# Editing a minibinder against an archaeal peptidase domain

The chemical problem here is covering a surface where oily side chains sit among charged ones. Leucine, isoleucine, methionine and aromatic residues share strands and loops with lysine and arginine, so a binder has to bury the first group without stranding the second. The target is a peptidase S24/S26A/S26B/S26C domain-containing protein from a Candidatus Woesearchaeota archaeon. All structures and binding outcomes below are computed, not measured.

Target sequence: MIKRFKVNGHSMEPAFYDGDNLIFSSLFFNLNEGDVIVFNSDGRDYLKRIKKAAGNQLVVSGDNKSHSRTFNISSNKIKGKLLMKY

Starting binder: QFFFHLLREFLEKLLGIEAAALFFERPVQVGKENIPAFIEFLRRLIRAIKNNRSRIEERLKESGLDGFLEITLKFLEEFADILDEILEEYRRRQ

Folding the sequences together gives this model.
Amino acid sequence: MIKRFKVNGHSMEPAFYDGDNLIFSSLFFNLNEGDVIVFNSDGRDYLKRIKKAAGNQLVVSGDNKSHSRTFNISSNKIKGKLLMKY
Amino acid sequence: QFFFHLLREFLEKLLGIEAAALFFERPVQVGKENIPAFIEFLRRLIRAIKNNRSRIEERLKESGLDGFLEITLKFLEEFADILDEILEEYRRRQ
């Protein structure tokens, strides 16, 4: 249930840089605005921040406005919630 | 930072809001240089939970949370173990 994740790309700068080491939990009880999460879309894992949450629908995007996509996803797509960076 | 929010959620369900707050009276900063202290914190917390198993299980039964103790211990033990692995990796690179 605890997994390591290495940041790939620039979409979360300046909070996280390419190559940063993170730890995620697949166990969590809520999802709030500001939380950093990993979700899978089309066979690829994405690291994004929750910008809006309404029921089970989430608007997620990266912190780097010039290098980030915005996704509208169901909360059941969330693979993990960030625990820490090391 | 995110860990302490998640840990608080675990402990609030496990112990109740007031008792859980006692575990956070002194904030612990988590970073590369603080990993050994964080492992020690997690291991002490695991021992405290195990030493109070009967009281915690009664609390969980009264709250309808049977089995939550085992999930909490699994979470804490996995986190401490992965931090041990990370620390070993840092030591090998020196």

The 94-residue binder starts with helix 1 against target L27, F28 and F29, a strand beside target M84, and helix 3 across target M1 to R4, L83 and M84. Each variant is compared with the parent, meaning the best design so far. Residues belong to the binder unless labelled as the target's.

## G16P + A21L

G16P + A21L is predicted to bind better and becomes the parent. Neither helix 1 position holds a lasting target contact before or after, but V28 in the strand now meets target M84. The benefit may be indirect, through the binder's shape, and cannot be assigned to either edit.

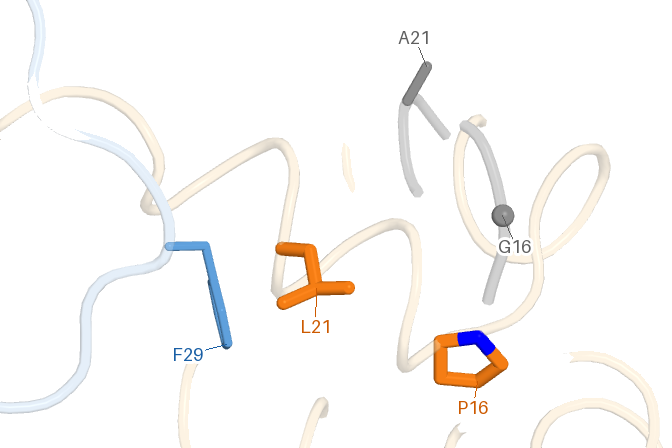
A21L and G16P near target F29, with the old binder overlaid on the new pose; close-ups show old side chains gray, new ones orange and target residues blue. The close-ups each come from a single predicted structure, whose polar contacts are dashed; a bond that most other predictions lack is treated as absent in the text.

## V28Q + E89D

V28Q + E89D leaves predicted binding about level, so the parent stays. Q28 keeps the backbone hydrogen bonds to target L83 and K85 and still touches target M84. In helix 3, the shorter D89 preserves the salt bridge to target R4. Both edits retain the existing interactions, which probably explains the tie.

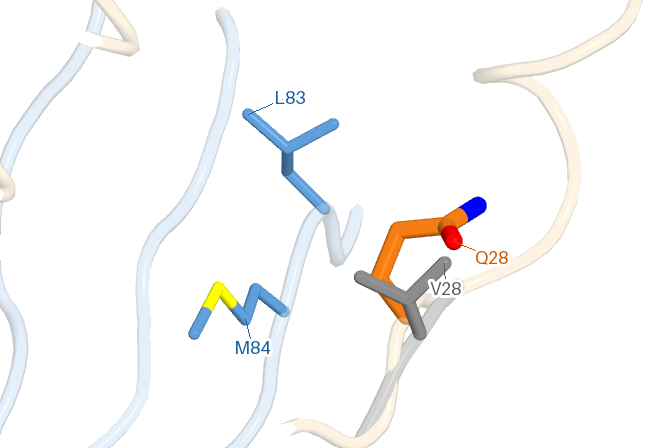
V28Q beside target L83 and M84.

## E25M + I71N

The calculation strongly disfavors E25M + I71N. Methionine gives up the hydrogen bond from E25 in helix 1 to target N30. In helix 3, I71 rests against target L27, whereas polar N71 only grazes target L27 and M1. Either loss could matter.

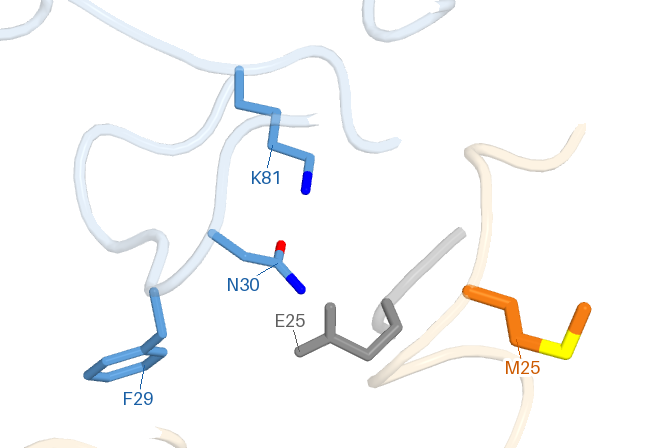
E25M with target F29, N30 and K81.

## E18Y + I35L

E18Y + I35L is favored by the calculation and is carried forward. Position 18 in helix 1 stays clear of the target, while L35 in helix 2 just reaches target M84. So faint a contact does little to explain the gain.

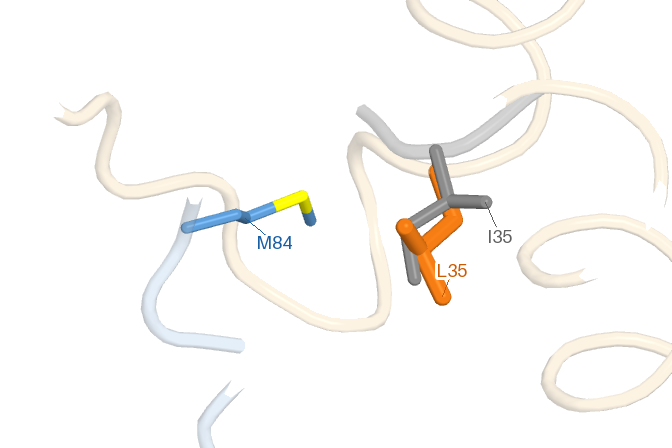
I35L near target M84.

## Q29V + F41E + K74E

Predicted binding is far worse with Q29V + F41E + K74E. On the strand, valine loses most of Q29's contact with target K85. E74 still touches target M1 from helix 3, but F24 leaves target L27 and F29. F41E, away from the interface, might destabilize helix 2 by replacing a hydrophobic ring with a charge.

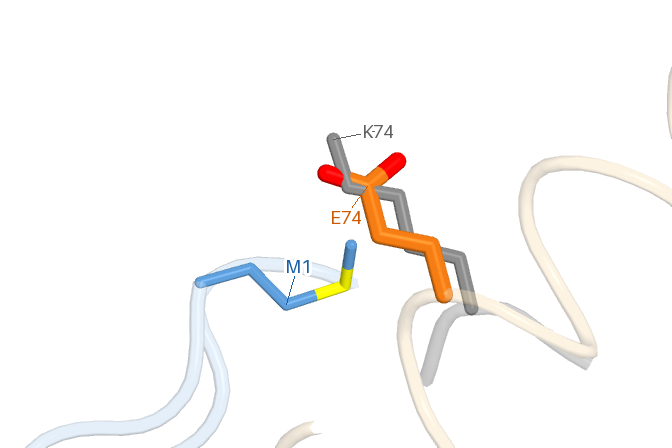
K74E next to target M1.

## P27F + Y90T

P27F + Y90T is also predicted to bind far worse. The loop residue P27 loses target L82, and position 90 in helix 3 loses target Y86. F24 gives up both its hydrophobic contacts and its backbone hydrogen bond to target K81. Proline's rigidity may help position this stretch, though Y90T clouds that reading.

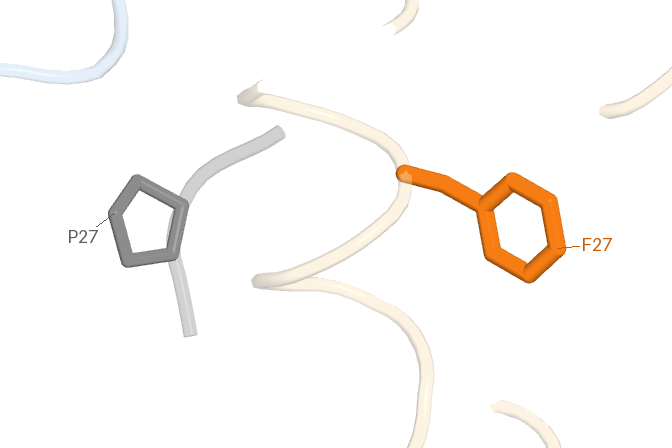
P27F, with the old binder overlaid on the new pose and no target residue close enough to draw.

## L35Y + K74V

The calculation disfavors L35Y + K74V. Y35 meets target M84 more fully than leucine does, and V74 keeps target M1. However, V28 loses its backbone bond to target K85, Q29 leaves that lysine, and V30 leaves target M84. The loosened strand may outweigh the local gain.

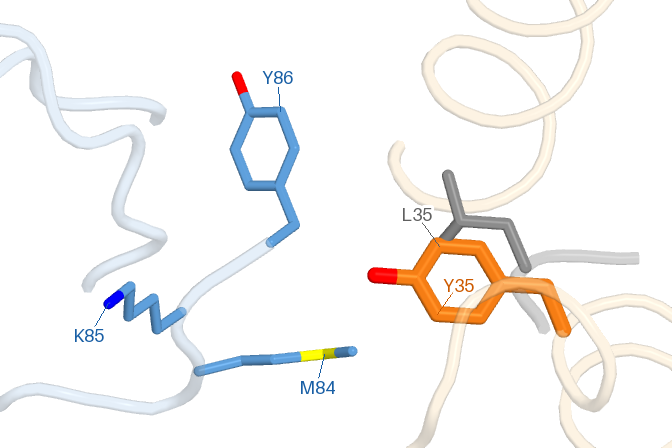
L35Y among target M84, K85 and Y86.

## F23M + E25S + L83I

Together, F23M + E25S + L83I are predicted to bind worse. In helix 1, M23 only brushes the target L83 that phenylalanine covers, and short S25 lacks the hydrogen bond to target N30. I83 in helix 3 keeps target M84, so the helix 1 edits are the likelier cause.

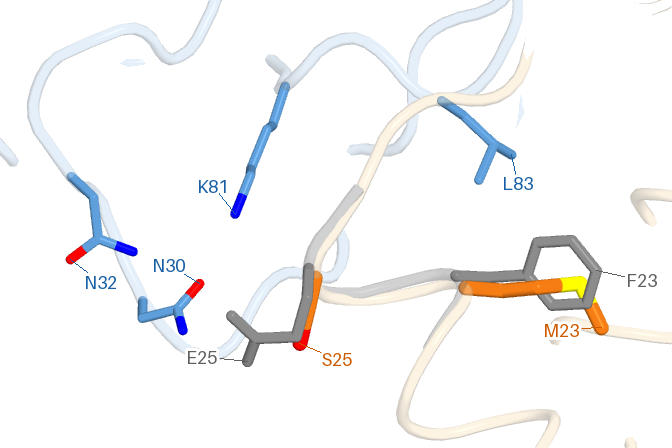
E25S and F23M with target N30, N32, K81 and L83.

## L35N + F75A + E78I

L35N + F75A + E78I is heavily disfavored, and the calculation finds no reliable binding arrangement. In the parent, F75 in helix 3 spans target M1, I2, L27 and L83, while E78 hydrogen-bonds to the backbone of target M1. Alanine removes the ring, isoleucine cannot make that side-chain bond, and N35 puts a polar group where leucine approaches target M84. Their separate costs are unknown.

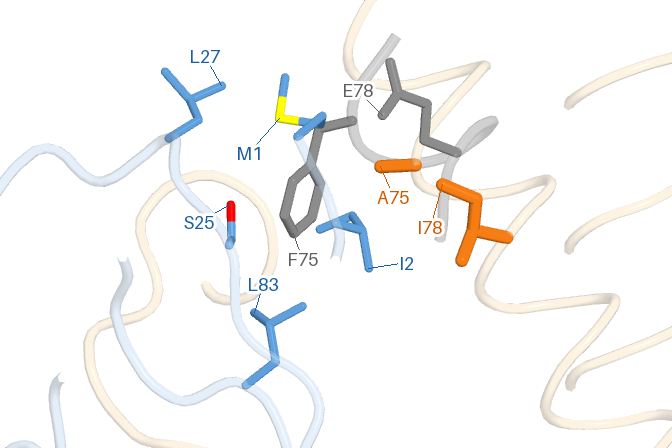
F75A and E78I with target M1, I2, S25, L27 and L83.

## K74R + F79Y

With K74R + F79Y, the binder is predicted to bind worse. Arginine keeps the charge but has only a glancing contact with target M1. In helix 3, Y79 touches target L83 and M84 as phenylalanine does, although its hydroxyl may be costly in such oily surroundings.

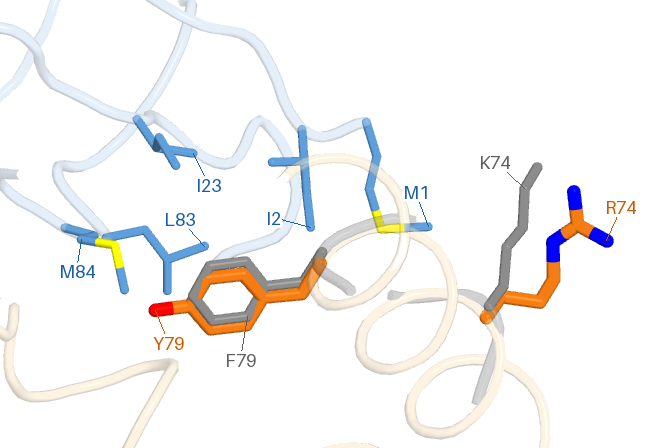
F79Y and K74R with target M1, I2, I23, L83 and M84.

## V30M + F75V

V30M + F75V fares far worse in the calculation. M30 retains the strand's contact with target M84 and backbone bond to target K85. V75 keeps target M1, I2 and L27 but falls short of target L83, and I82 loses target K3. The missing ring is the more obvious suspect.

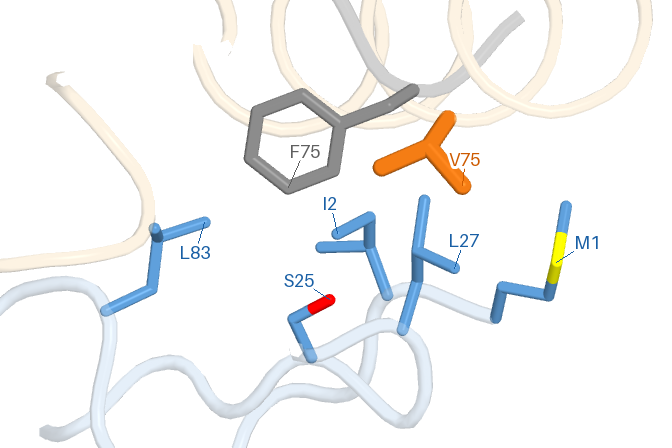
F75V facing target M1, I2, S25, L27 and L83.

## Q29I + Y90F

Q29I + Y90F is strongly disfavored by the calculation. F90 still meets target Y86, but I29 hardly reaches target K85. Helix 1 rearranges too, losing its hydrogen bonds to target K81 and N30. Glutamine may lie along the lysine better than branched valine or isoleucine, but the lost Y90 hydroxyl could also contribute.

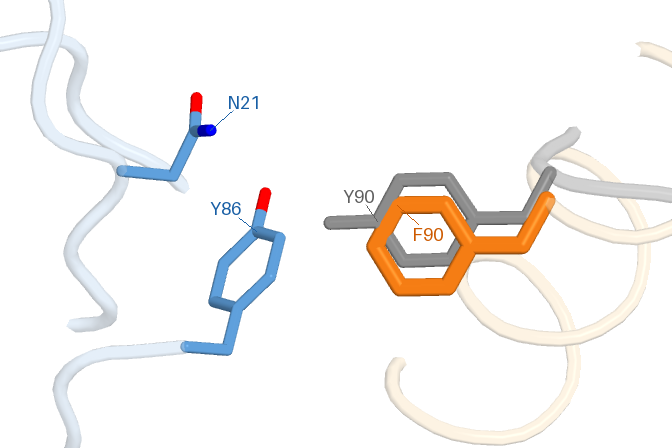
Y90F near target N21 and Y86.

## Q29Y + L35E + I82L

Q29Y + L35E + I82L is predicted to bind much worse. Y29 leaves target K85, and charged E35 leaves target M84. In helix 3, L82 keeps target I2, K3 and R4 and adds target I23. The binder shifts as a whole, however, and F24 loses its hold, making individual effects hard to read.

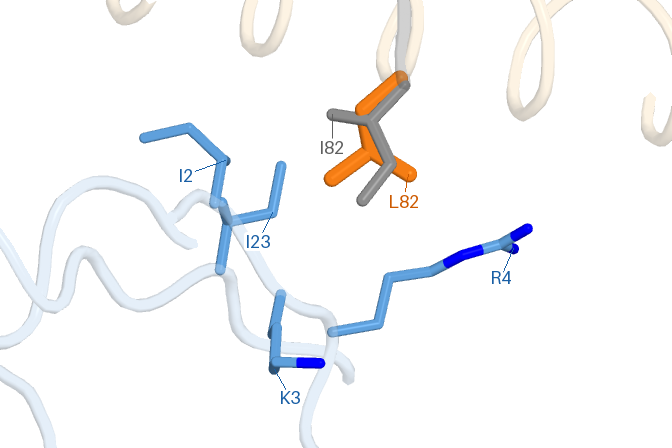
I82L against target I2, K3, R4 and I23.

## F79Y + I82K

The pair F79Y + I82K is predicted to bind far worse. Y79 adds target I2 to its contacts, while K82 loses target K3 and brings a positive charge beside target R4. The drop is larger than with K74R + F79Y, suggesting that repulsion adds to any cost of the hydroxyl.

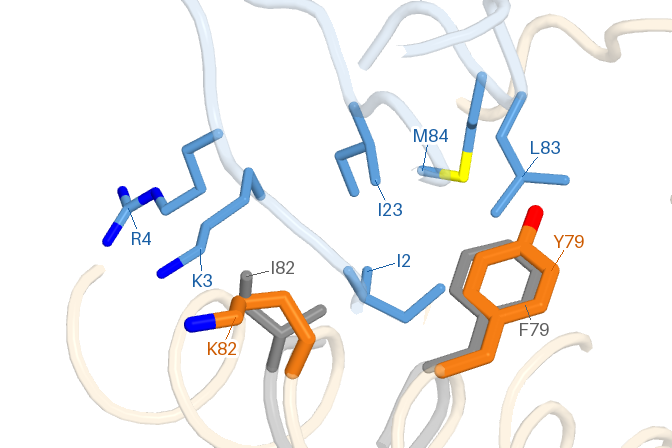
F79Y and I82K with target I2, K3, R4, I23, L83 and M84.

## F24Y + F38Y + E78M

The calculation disfavors F24Y + F38Y + E78M. Y24 loses target L27, F29 and K81, and Y38 in helix 2 loses a faint contact with target M84. M78 still lies against target M1 and I2, but without glutamate's hydrogen bond. The bonds from E25 to target N30 and V28 to target K85 also disappear, so the cost may be widely spread.

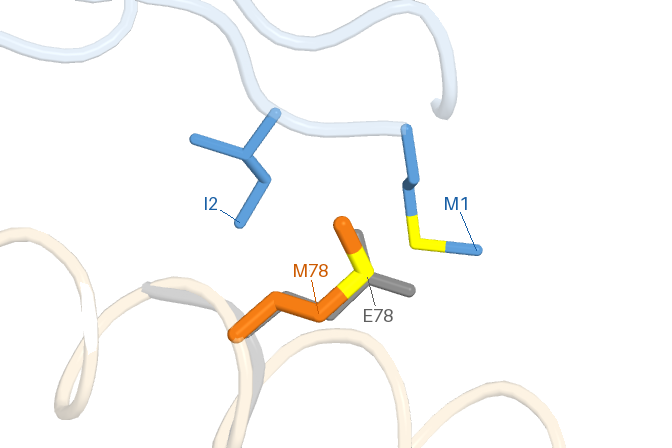
E78M beside target M1 and I2.

## F68Q + F75L + E89I

Predicted binding is much worse for F68Q + F75L + E89I, all in helix 3. Q68 stays against target F29 without an aromatic face to offer. L75, like valine, misses target L83, and I89 forfeits the salt bridge to target R4. F24 also comes away from the target.

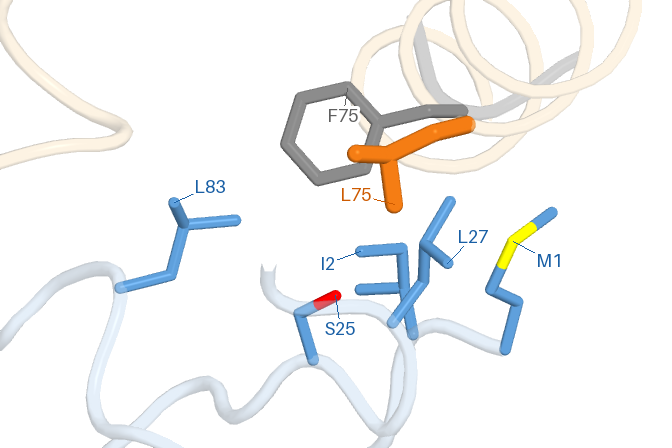
F75L facing target M1, I2, S25, L27 and L83.

## F79L + E85R

F79L + E85R is heavily disfavored by the calculation. The smaller L79 keeps target L83 but loses target M84. Nearby in helix 3, E85 lightly touches target R4, whereas R85 does not, perhaps because like charges repel. Helix 1 also loses its hydrogen bonds to target K81 and N30.

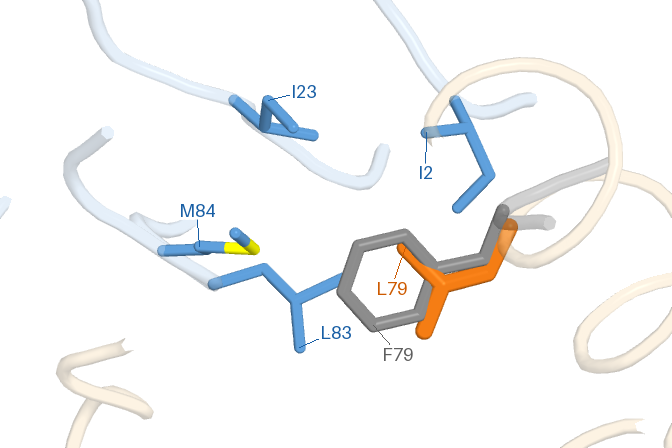
F79L with target I2, I23, L83 and M84.

## V28A + Y90L

V28A + Y90L is predicted to bind far worse. A28 loses the backbone bonds to target L83 and K85 and only skims target M84. L90 leaves target Y86, and F24 detaches. Since glutamine preserves the strand pairing, position 28 may need more bulk than alanine provides, though Y90L could share the blame.

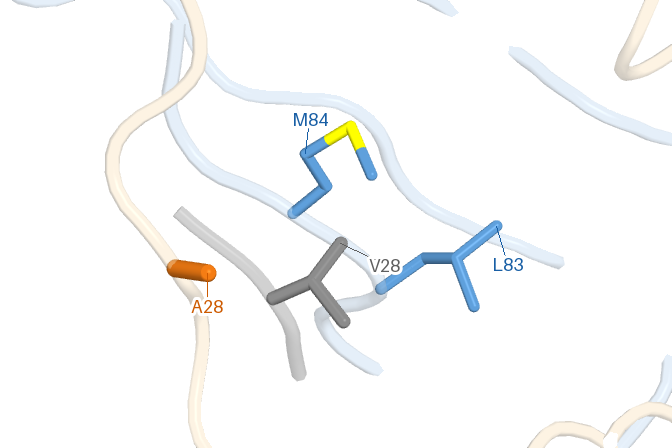
V28A beside target L83 and M84.

## Q1N + L35F + T72I

Q1N + L35F + T72I is predicted to bind better and becomes the parent. F35 lies against both target M84 and Y86, and K32 also reaches target Y86. In helix 3, I72 meets target F29, which threonine does not reach, while N1 stays off the interface. Added hydrophobic coverage plausibly explains the gain. Unlike the Y35 variant, this one keeps the strand contacts, although the accompanying edits differ.

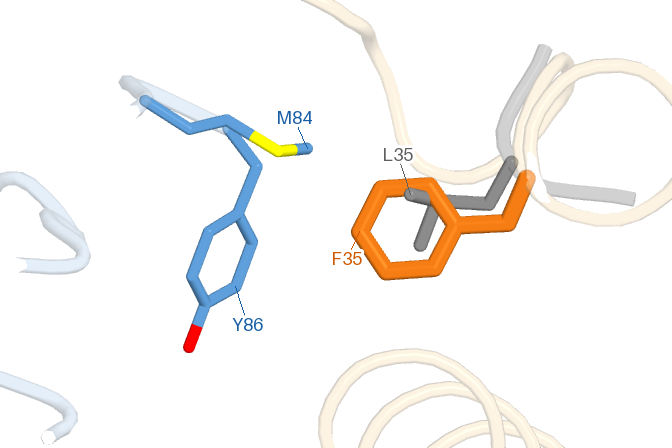
L35F against target M84 and Y86.

## What the predictions favor at this site

The best design carries Q1N + G16P + E18Y + A21L + I35F + T72I. It is predicted to bind far better than the start, with a confidently modelled interface.

Final binder: NFFFHLLREFLEKLLPIYAALLFFERPVQVGKENFPAFIEFLRRLIRAIKNNRSRIEERLKESGLDGFLEIILKFLEEFADILDEILEEYRRRQ

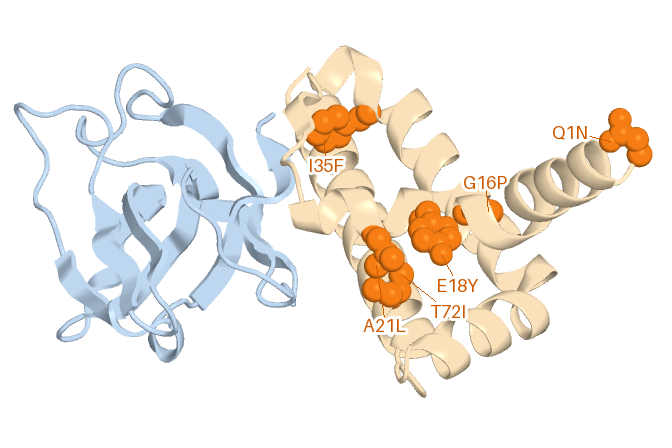
The final complex, with the target pale blue, the binder pale orange and side chains that differ from the start as orange spheres.

Since edits always come in groups, preferences at single positions are inferences. The predictions favor broad hydrophobic coverage: F75 and F79 over target I2 and L83, F23 on target L83, and F35 across target M84 and Y86. The target's L27 and F29 loop suits F24, F68, I71 and I72, while uncharged I82 covers target I2 to R4.

They also favor a strand whose backbone pairs with target L83 and K85 through V28 and V30, with P27 leading in and Q29 alongside the lysine. Around the edges, keep K74 by target M1, E78 bonding to that residue's backbone, E25 bonding to target N30, and an acid at 89 for target R4. Glutamine at 28 and aspartate at 89 appear tolerated together.

Avoid smaller side chains at 75 and 79, tyrosine at 24 or 79, and positive charges at 82 or 85 near target R4. Every variant replacing Q29 or Y90 is strongly disfavored, although Y90 is not among the final design's firm contacts. Finally, check the whole interface after each edit, because many disfavored variants gain a contact in one place while loosening F24 or the strand.